# Exploring a minibinder interface with an Actinomyces peptidase

The target was a peptidase from Actinomyces, or possibly one domain of it.

Target sequence: MPPHLPAWRTRAERFDELVVAAADDLARHCPQVGSIQFAVEEVPPSDPAPWEHGVVLGRGFAAQPRAGLPSRIVVYRRPVASRAREDAELAGLVRRVVVEQVALVLGRGPDEIDPQA

The starting design was an 83-residue helical minibinder: QEDLEFFEYFFIVLHSILNKARRSANPLRYAKEFRELVKKFRKFNKDEGLDDPDAGLSPEERAAKERVEKVISDVAAVLKAAQ

Predicted complex (target, then binder):
């Protein structure tokens, strides 16, 4: 058994925590982030939109109040995780995906959302 | 296009339910959430006239709507099989 394996957290649980941490950090600088629902899925749907040519790392959807739908961001764990060689790279990549999708949903530049960008 | 993004939103959320229901030992736990989403989808389509053949949906919007209808059917089938 590896002696330094984090106790009792799965890869999926650790990934969820990274998304929450990024979202919480951004919400401190941009309160509108607090009204966005964040979700994690393993992979994007098998039938991507016609304009999608590369591997999808995340998707953002602005609120649809007439349909009763909040703003929503989905981060795709397996594509994102496959691009990171280690945990430090993973946290940074997750943050970049979250910032990119928040920027799209709110109609702002990434530098307006993330002061570290 | 507003209608395209609306259909894509519903597709993503319902497809997530489908994936969860297929992997679950108790798919019926998703039945209430599924019903509420279908109700929202149907109400919006009715209110906006999107079910009308003359609605003027682009080919991309029509394809997106059809994807939502298919995933609704797939979820319904999984839940029916679990009853």
């Amino acid at each position: 058994m590896p002696p330094h394996l984090p106790a009792w957290r799965t890869r999926a649980e650790r990934f969820d925590e990274l998304v929450v941490a990024a979202a919480d950090d951004l919400a401190r600088h941009c309160p509108q982030v607090g009204s966005i629902q964040f979700a994690v899925e393993e992979v994007p749907p098998s039938d991507p939109a016609p304009w999608e040519h590369g591997v999808v790392l995340g998707r953002g959807f602005a609120a649809q109040p007439r349909a009763g739908l909040p703003s929503r961001i989905v981060v795709y764990r397996r594509p994102v995780a496959s691009r990171a060689r280690e945990d430090a790279e993973l946290a940074g990549l997750v943050r970049r995906v979250v910032v990119e999708q928040v920027a799209l949903v709110l109609g702002r530049g990434p530098d307006e959302i993330d002061p570290q960008a | 296009q507003e209608d395209l993004e609306f259909f894509e939103y519903f597709f993503i959320v319902l497809h997530s339910i489908l994936n969860k229901a297929r992997r679950s030992a108790n798919p019926l736990r998703y039945a209430k959430e599924f019903r509420e989403l279908v109700k929202k989808f149907r109400k919006f389509n009715k209110d906006e006239g999107l079910d009308d053949p003359d609605a003027g949906l682009s080919p991309e919007e029509r394809a997106a709507k059809e994807r939502v209808e298919k995933v609704i059917s797939d979820v319904a089938a999984v839940l029916k099989a679990a009853q």

The site on the target combined strand residues (Glu41, Phe61, Arg72, Val74), helical residues (Arg66, Ala67) and loop residues including Pro45, Gln64 and Gly68 to Pro70. All structures and binding effects described here were inferred by computation, not observed in experiments.

Each variant added one mutation to the best design so far, called the reference.

## 1. K40Y

K40Y, in the binder's second helix, reduced predicted binding. Lys40 had hydrogen-bonded to the backbone of target Gly68, a contact that a rigid tyrosine may be unable to reproduce. The variant could not be placed reliably on the target, so this explanation remained tentative.

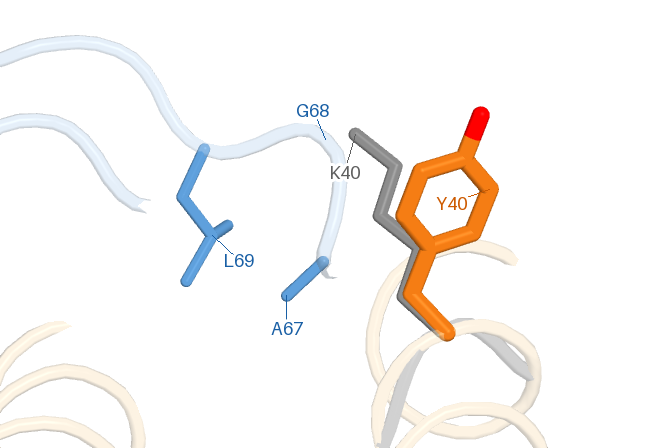
K40Y laid onto the earlier design's pose near target Ala67, Gly68 and Leu69, with the old side chain gray, the new one orange and target residues blue. Only one of the repeated predictions is pictured each time, with dashes for its possible hydrogen bonds; the text counts only contacts that most of the models share.

## 2. Y9M

In the first helix, Y9M reduced predicted binding. Tyr9 had rested against target Phe61, Leu69, Pro70 and Arg72 and hydrogen-bonded to the Pro70 backbone. Methionine lacks both ring and hydroxyl, which may have mattered in this design, but its contacts were uncertain.

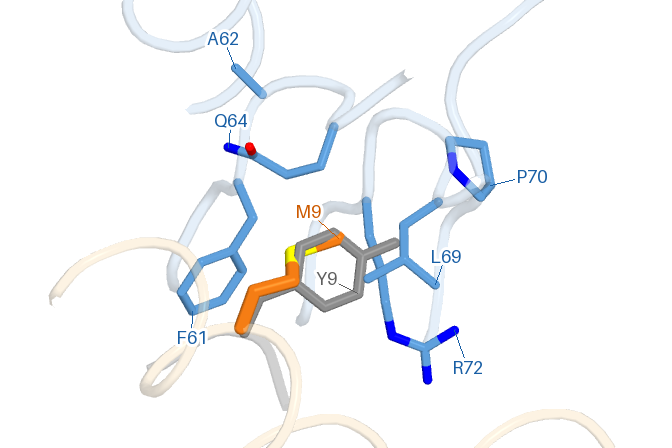
Y9M among target Phe61, Leu69, Pro70 and Arg72.

## 3. F6Q

With F6Q, predicted binding was essentially unchanged. This first-helix position exchanged contact with target Ala67 for contact with Gln64, apparently an even trade. The starting design remained the reference.

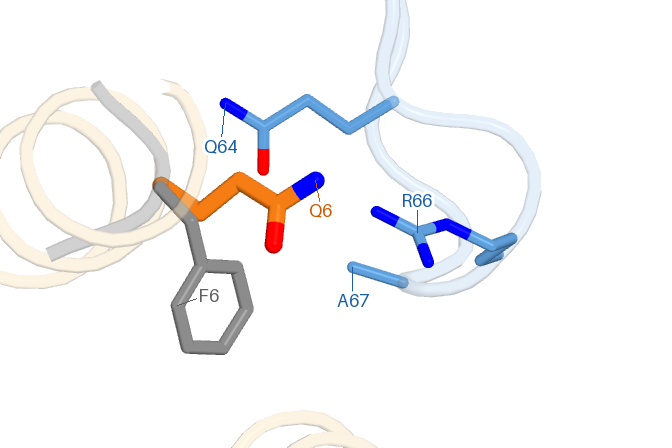
F6Q beside target Gln64, Arg66 and Ala67.

## 4. Y9N

The Y9N mutation reduced predicted binding. Asparagine is short and polar, and probably could not cover the largely nonpolar patch around target Phe61 and Leu69 as tyrosine had. No dependable model of the complex emerged to confirm this.

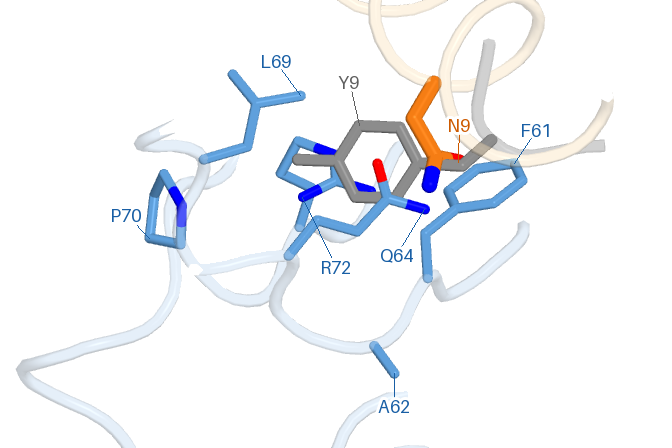
Y9N with target Phe61, Leu69, Pro70 and Arg72.

## 5. H15M

When H15M was introduced into the first helix, predicted binding was reduced. His15 had lain against target Pro45, and flat rings often pair well with proline. The variant's placement was uncertain, leaving the cause of the decline unresolved.

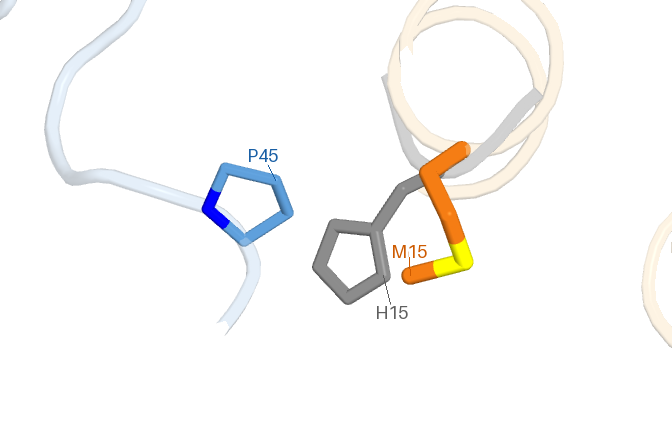
H15M next to target Pro45.

## 6. F10H

F10H reduced predicted binding. From the first helix, Phe10 had made a hydrophobic contact with target Leu69. The smaller, more polar histidine is plausibly a poorer partner for leucine, although the variant gave no trustworthy bound arrangement.

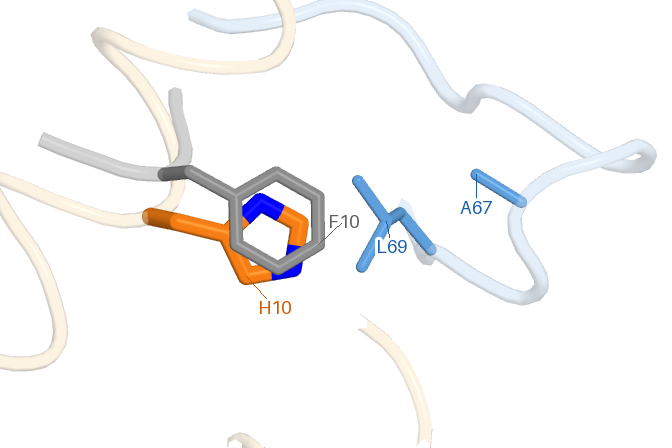
F10H near target Ala67 and Leu69.

## 7. I12S

I12S greatly improved predicted binding. Ile12, in the first helix, had touched target Pro45, Arg59 and Phe61. Serine kept only Phe61 of these, but added hydrogen bonds to target Arg72, including one involving backbone. Elsewhere, binder Ser16 gained a hydrogen bond to Arg72, and binder Glu2 formed a salt bridge with target Arg66.

Replacing a bulky, branched side chain with a small hydroxyl-bearing one may have let the helix settle where these polar groups could meet. This variant became the reference.

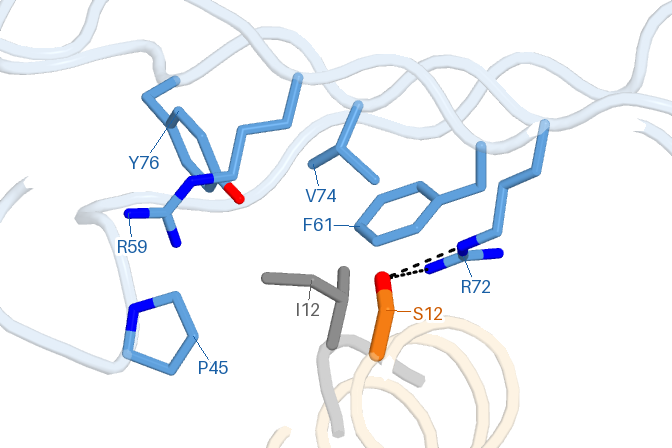
I12S amid target Pro45, Arg59, Phe61 and Arg72.

## 8. Y9L

Y9L left predicted binding about the same. Leucine retained contacts with target Phe61, Gln64, Leu69 and Arg72 but lost Pro70, including the hydrogen bond. Binder Phe6 and Glu8 gained packing against target Ala67 and Phe61, respectively, perhaps compensating.

Tyrosine was thus replaceable here, though it stayed in the reference. Because methionine and asparagine were tried before Ser12 was present, the different outcomes could reflect the background as well as the side chain.

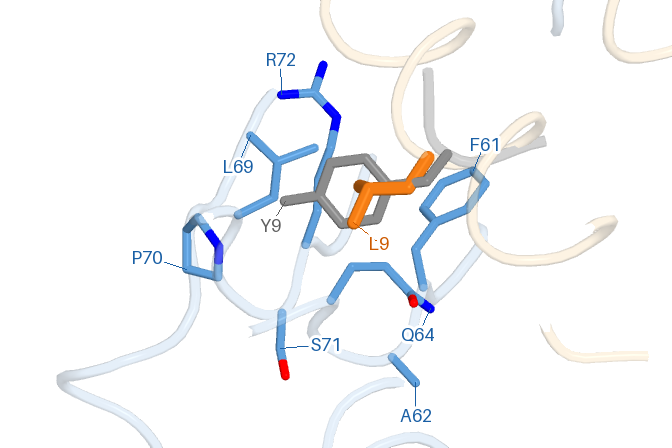
Y9L among target Phe61, Gln64, Leu69, Pro70 and Arg72.

## 9. F6T

With F6T, predicted binding was improved. Phe6 had only grazed target Gln64 and Ala67, whereas threonine hydrogen-bonded to Gln64 and Arg66. The binder's contacts with that arginine also shifted: Asp3 took over the salt bridge from Glu2, Glu2 made a backbone hydrogen bond, and Glu48 added packing. Binder Ser16 lost its bond to target Arg72.

Glutamine had made little difference in the starting design, so threonine's short reach may have mattered alongside its polarity. The new reference carried I12S+F6T.

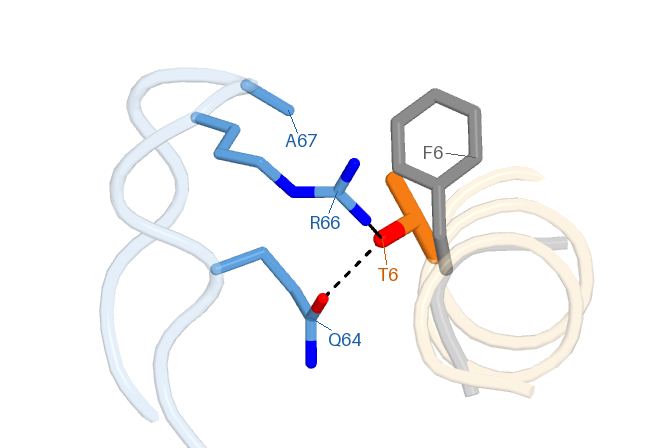
F6T beside target Gln64, Arg66 and Ala67.

## 10. R23K

R23K had no appreciable effect on predicted binding. Arg23, farther along the first helix, had no persistent target contact, and lysine kept the positive charge while only brushing target Glu42.

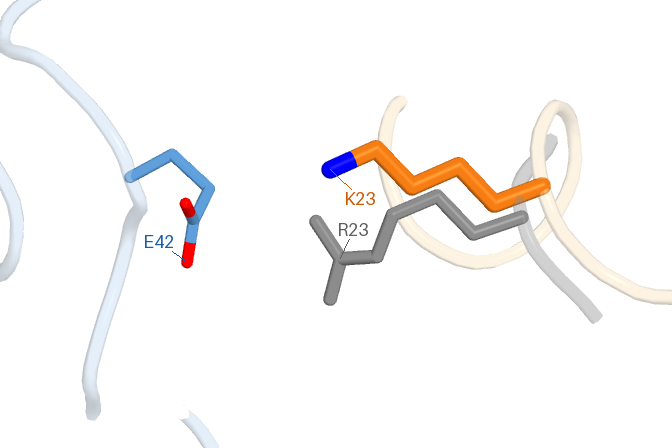
R23K near target Glu42.

## 11. E48N

After E48N in the second helix, predicted binding was practically unchanged. Glutamate's packing and salt bridge with target Arg66 gave way to a hydrogen bond from neutral asparagine, suggesting that this charge was dispensable. Binder Thr6 lost its bond to Arg66, while binder Ser16 regained one to target Arg72. The mutation was not kept.

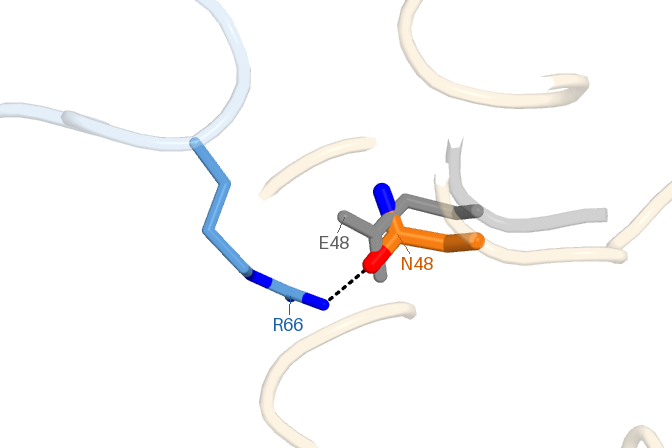
E48N next to target Arg66.

## 12. F11I

F11I left predicted binding roughly level. Phe11, in the first helix, had leaned on target Pro45, while isoleucine made no lasting contact. Binder Ser16 gained a hydrogen bond to target Arg72 as binder Thr6 lost one to target Arg66, changes that may have offset each other.

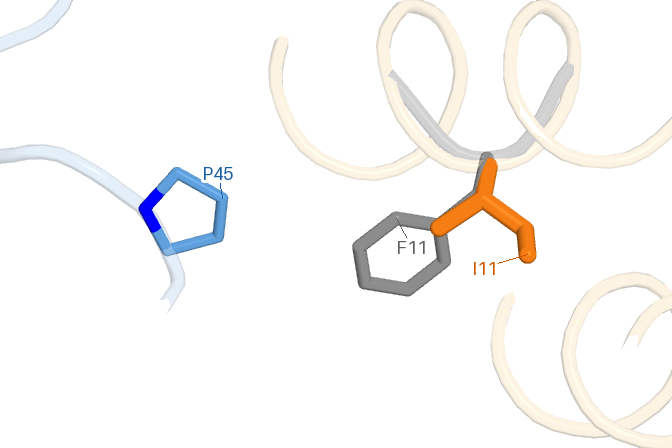
F11I beside target Pro45.

## 13. R23H

For R23H, predicted binding was largely unchanged. Neither side chain engaged the target consistently. The backbone hydrogen bond between binder Ser12 and target Arg72 disappeared, as did the bond between binder Asn19 and target Glu41. The contacts did not explain why these losses cost so little.

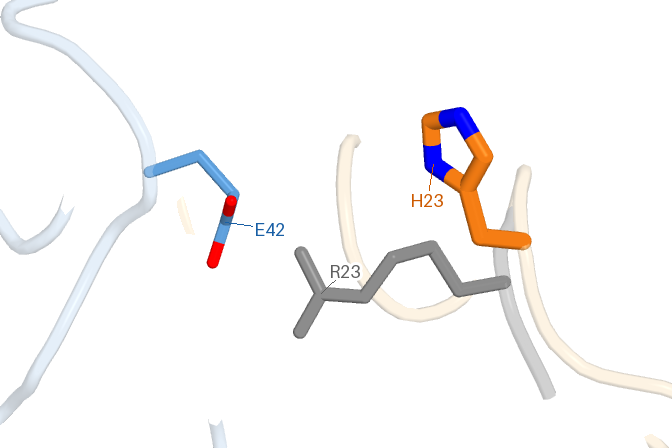
R23H near target Glu42.

## 14. F11M

The F11M variant roughly matched the reference in predicted binding. Flexible methionine did not maintain phenylalanine's contact with target Pro45, again suggesting that this contact contributed little.

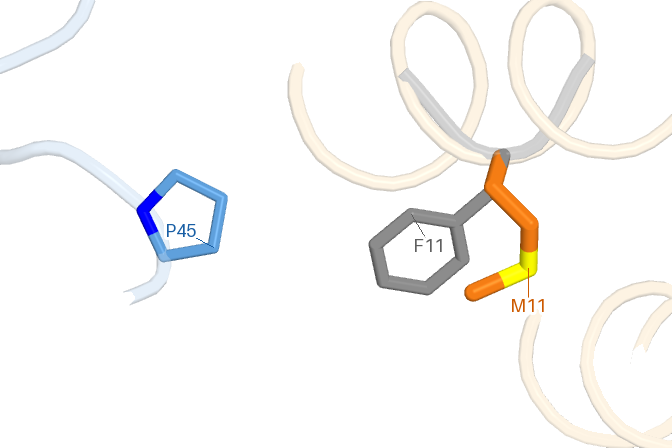
F11M next to target Pro45.

## 15. H15L

H15L left predicted binding essentially unchanged. Leucine preserved the packing against target Pro45, and binder Ser16 gained a hydrogen bond to target Arg72. A ring therefore seemed unnecessary here. The earlier decline with methionine might have reflected its flexibility or the different background. His15 was retained.

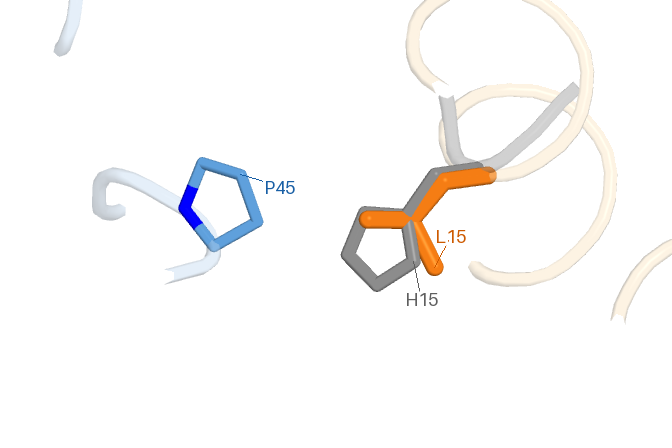
H15L with target Pro45.

## 16. F11L

With F11L, predicted binding stayed about the same. Like isoleucine and methionine, leucine gave up the contact with target Pro45 without an evident penalty.

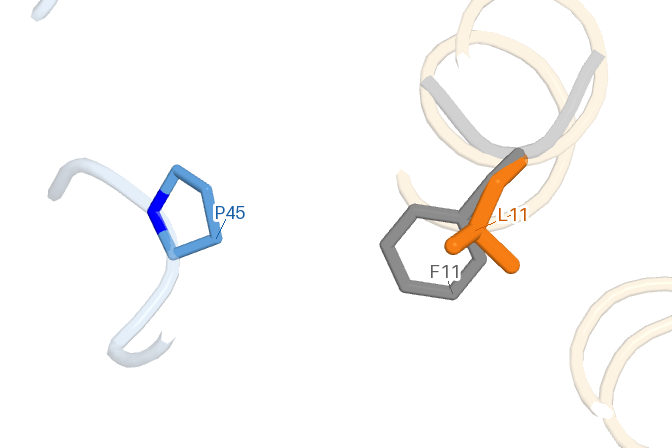
F11L near target Pro45.

## 17. D3E

D3E, near the start of the first helix, left predicted binding effectively unchanged. The longer acidic side chain kept the salt bridge with target Arg66, although binder Glu2 and Thr6 lost their hydrogen bonds to that residue. The charge pairing apparently tolerated either length.

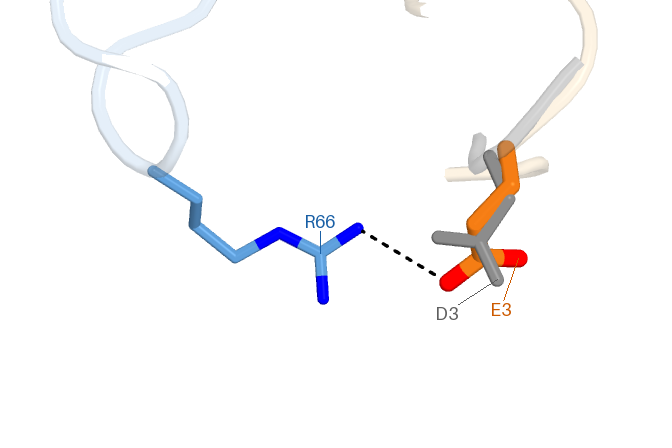
D3E beside target Arg66.

## The best design and what this target wants

The best design overall was I12S+F6T, with a confidently modelled interface and greatly improved predicted binding over the start.

Final sequence: QEDLETFEYFFSVLHSILNKARRSANPLRYAKEFRELVKKFRKFNKDEGLDDPDAGLSPEERAAKERVEKVISDVAAVLKAAQ

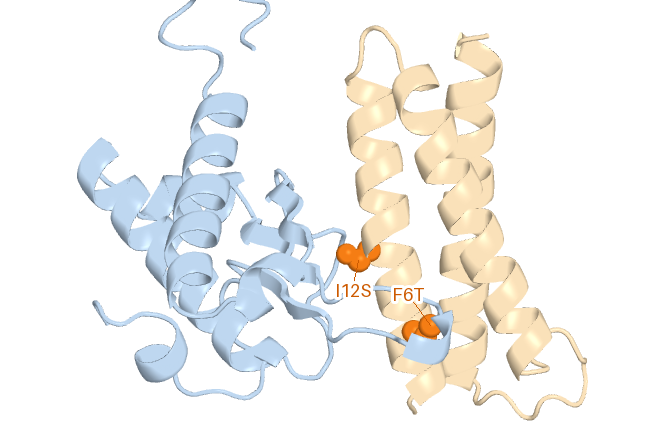
The final complex, with the target pale blue, the binder pale orange and the I12S+F6T side chains as orange spheres.

The predictions favored small hydroxyl-bearing side chains at two first-helix positions: Ser12, facing target Phe61 and Arg72, and Thr6, facing target Gln64 and Arg66. Between them, they favored hydrophobic cover around target Leu69, supplied by binder Phe10 and Tyr9, with leucine an acceptable substitute at position 9 once Ser12 was present.

Binder Ser16 and Asn19 extended the modelled interface to target Glu41, and binder Val13 and Phe44 added packing, though none of these was varied. Lysine was preferred to tyrosine at binder position 40, where it reached the backbone of target Gly68. Binder Asp3 and Glu48 paired with target Arg66 and tolerated glutamate and asparagine, respectively. Binder positions 11 and 23 accepted every replacement tried, while position 15 accommodated histidine or leucine against target Pro45.

The predictions argued against bulky isoleucine at binder position 12 and phenylalanine at 6 and, at least in the starting background, against methionine or asparagine at 9, histidine at 10 and methionine at 15.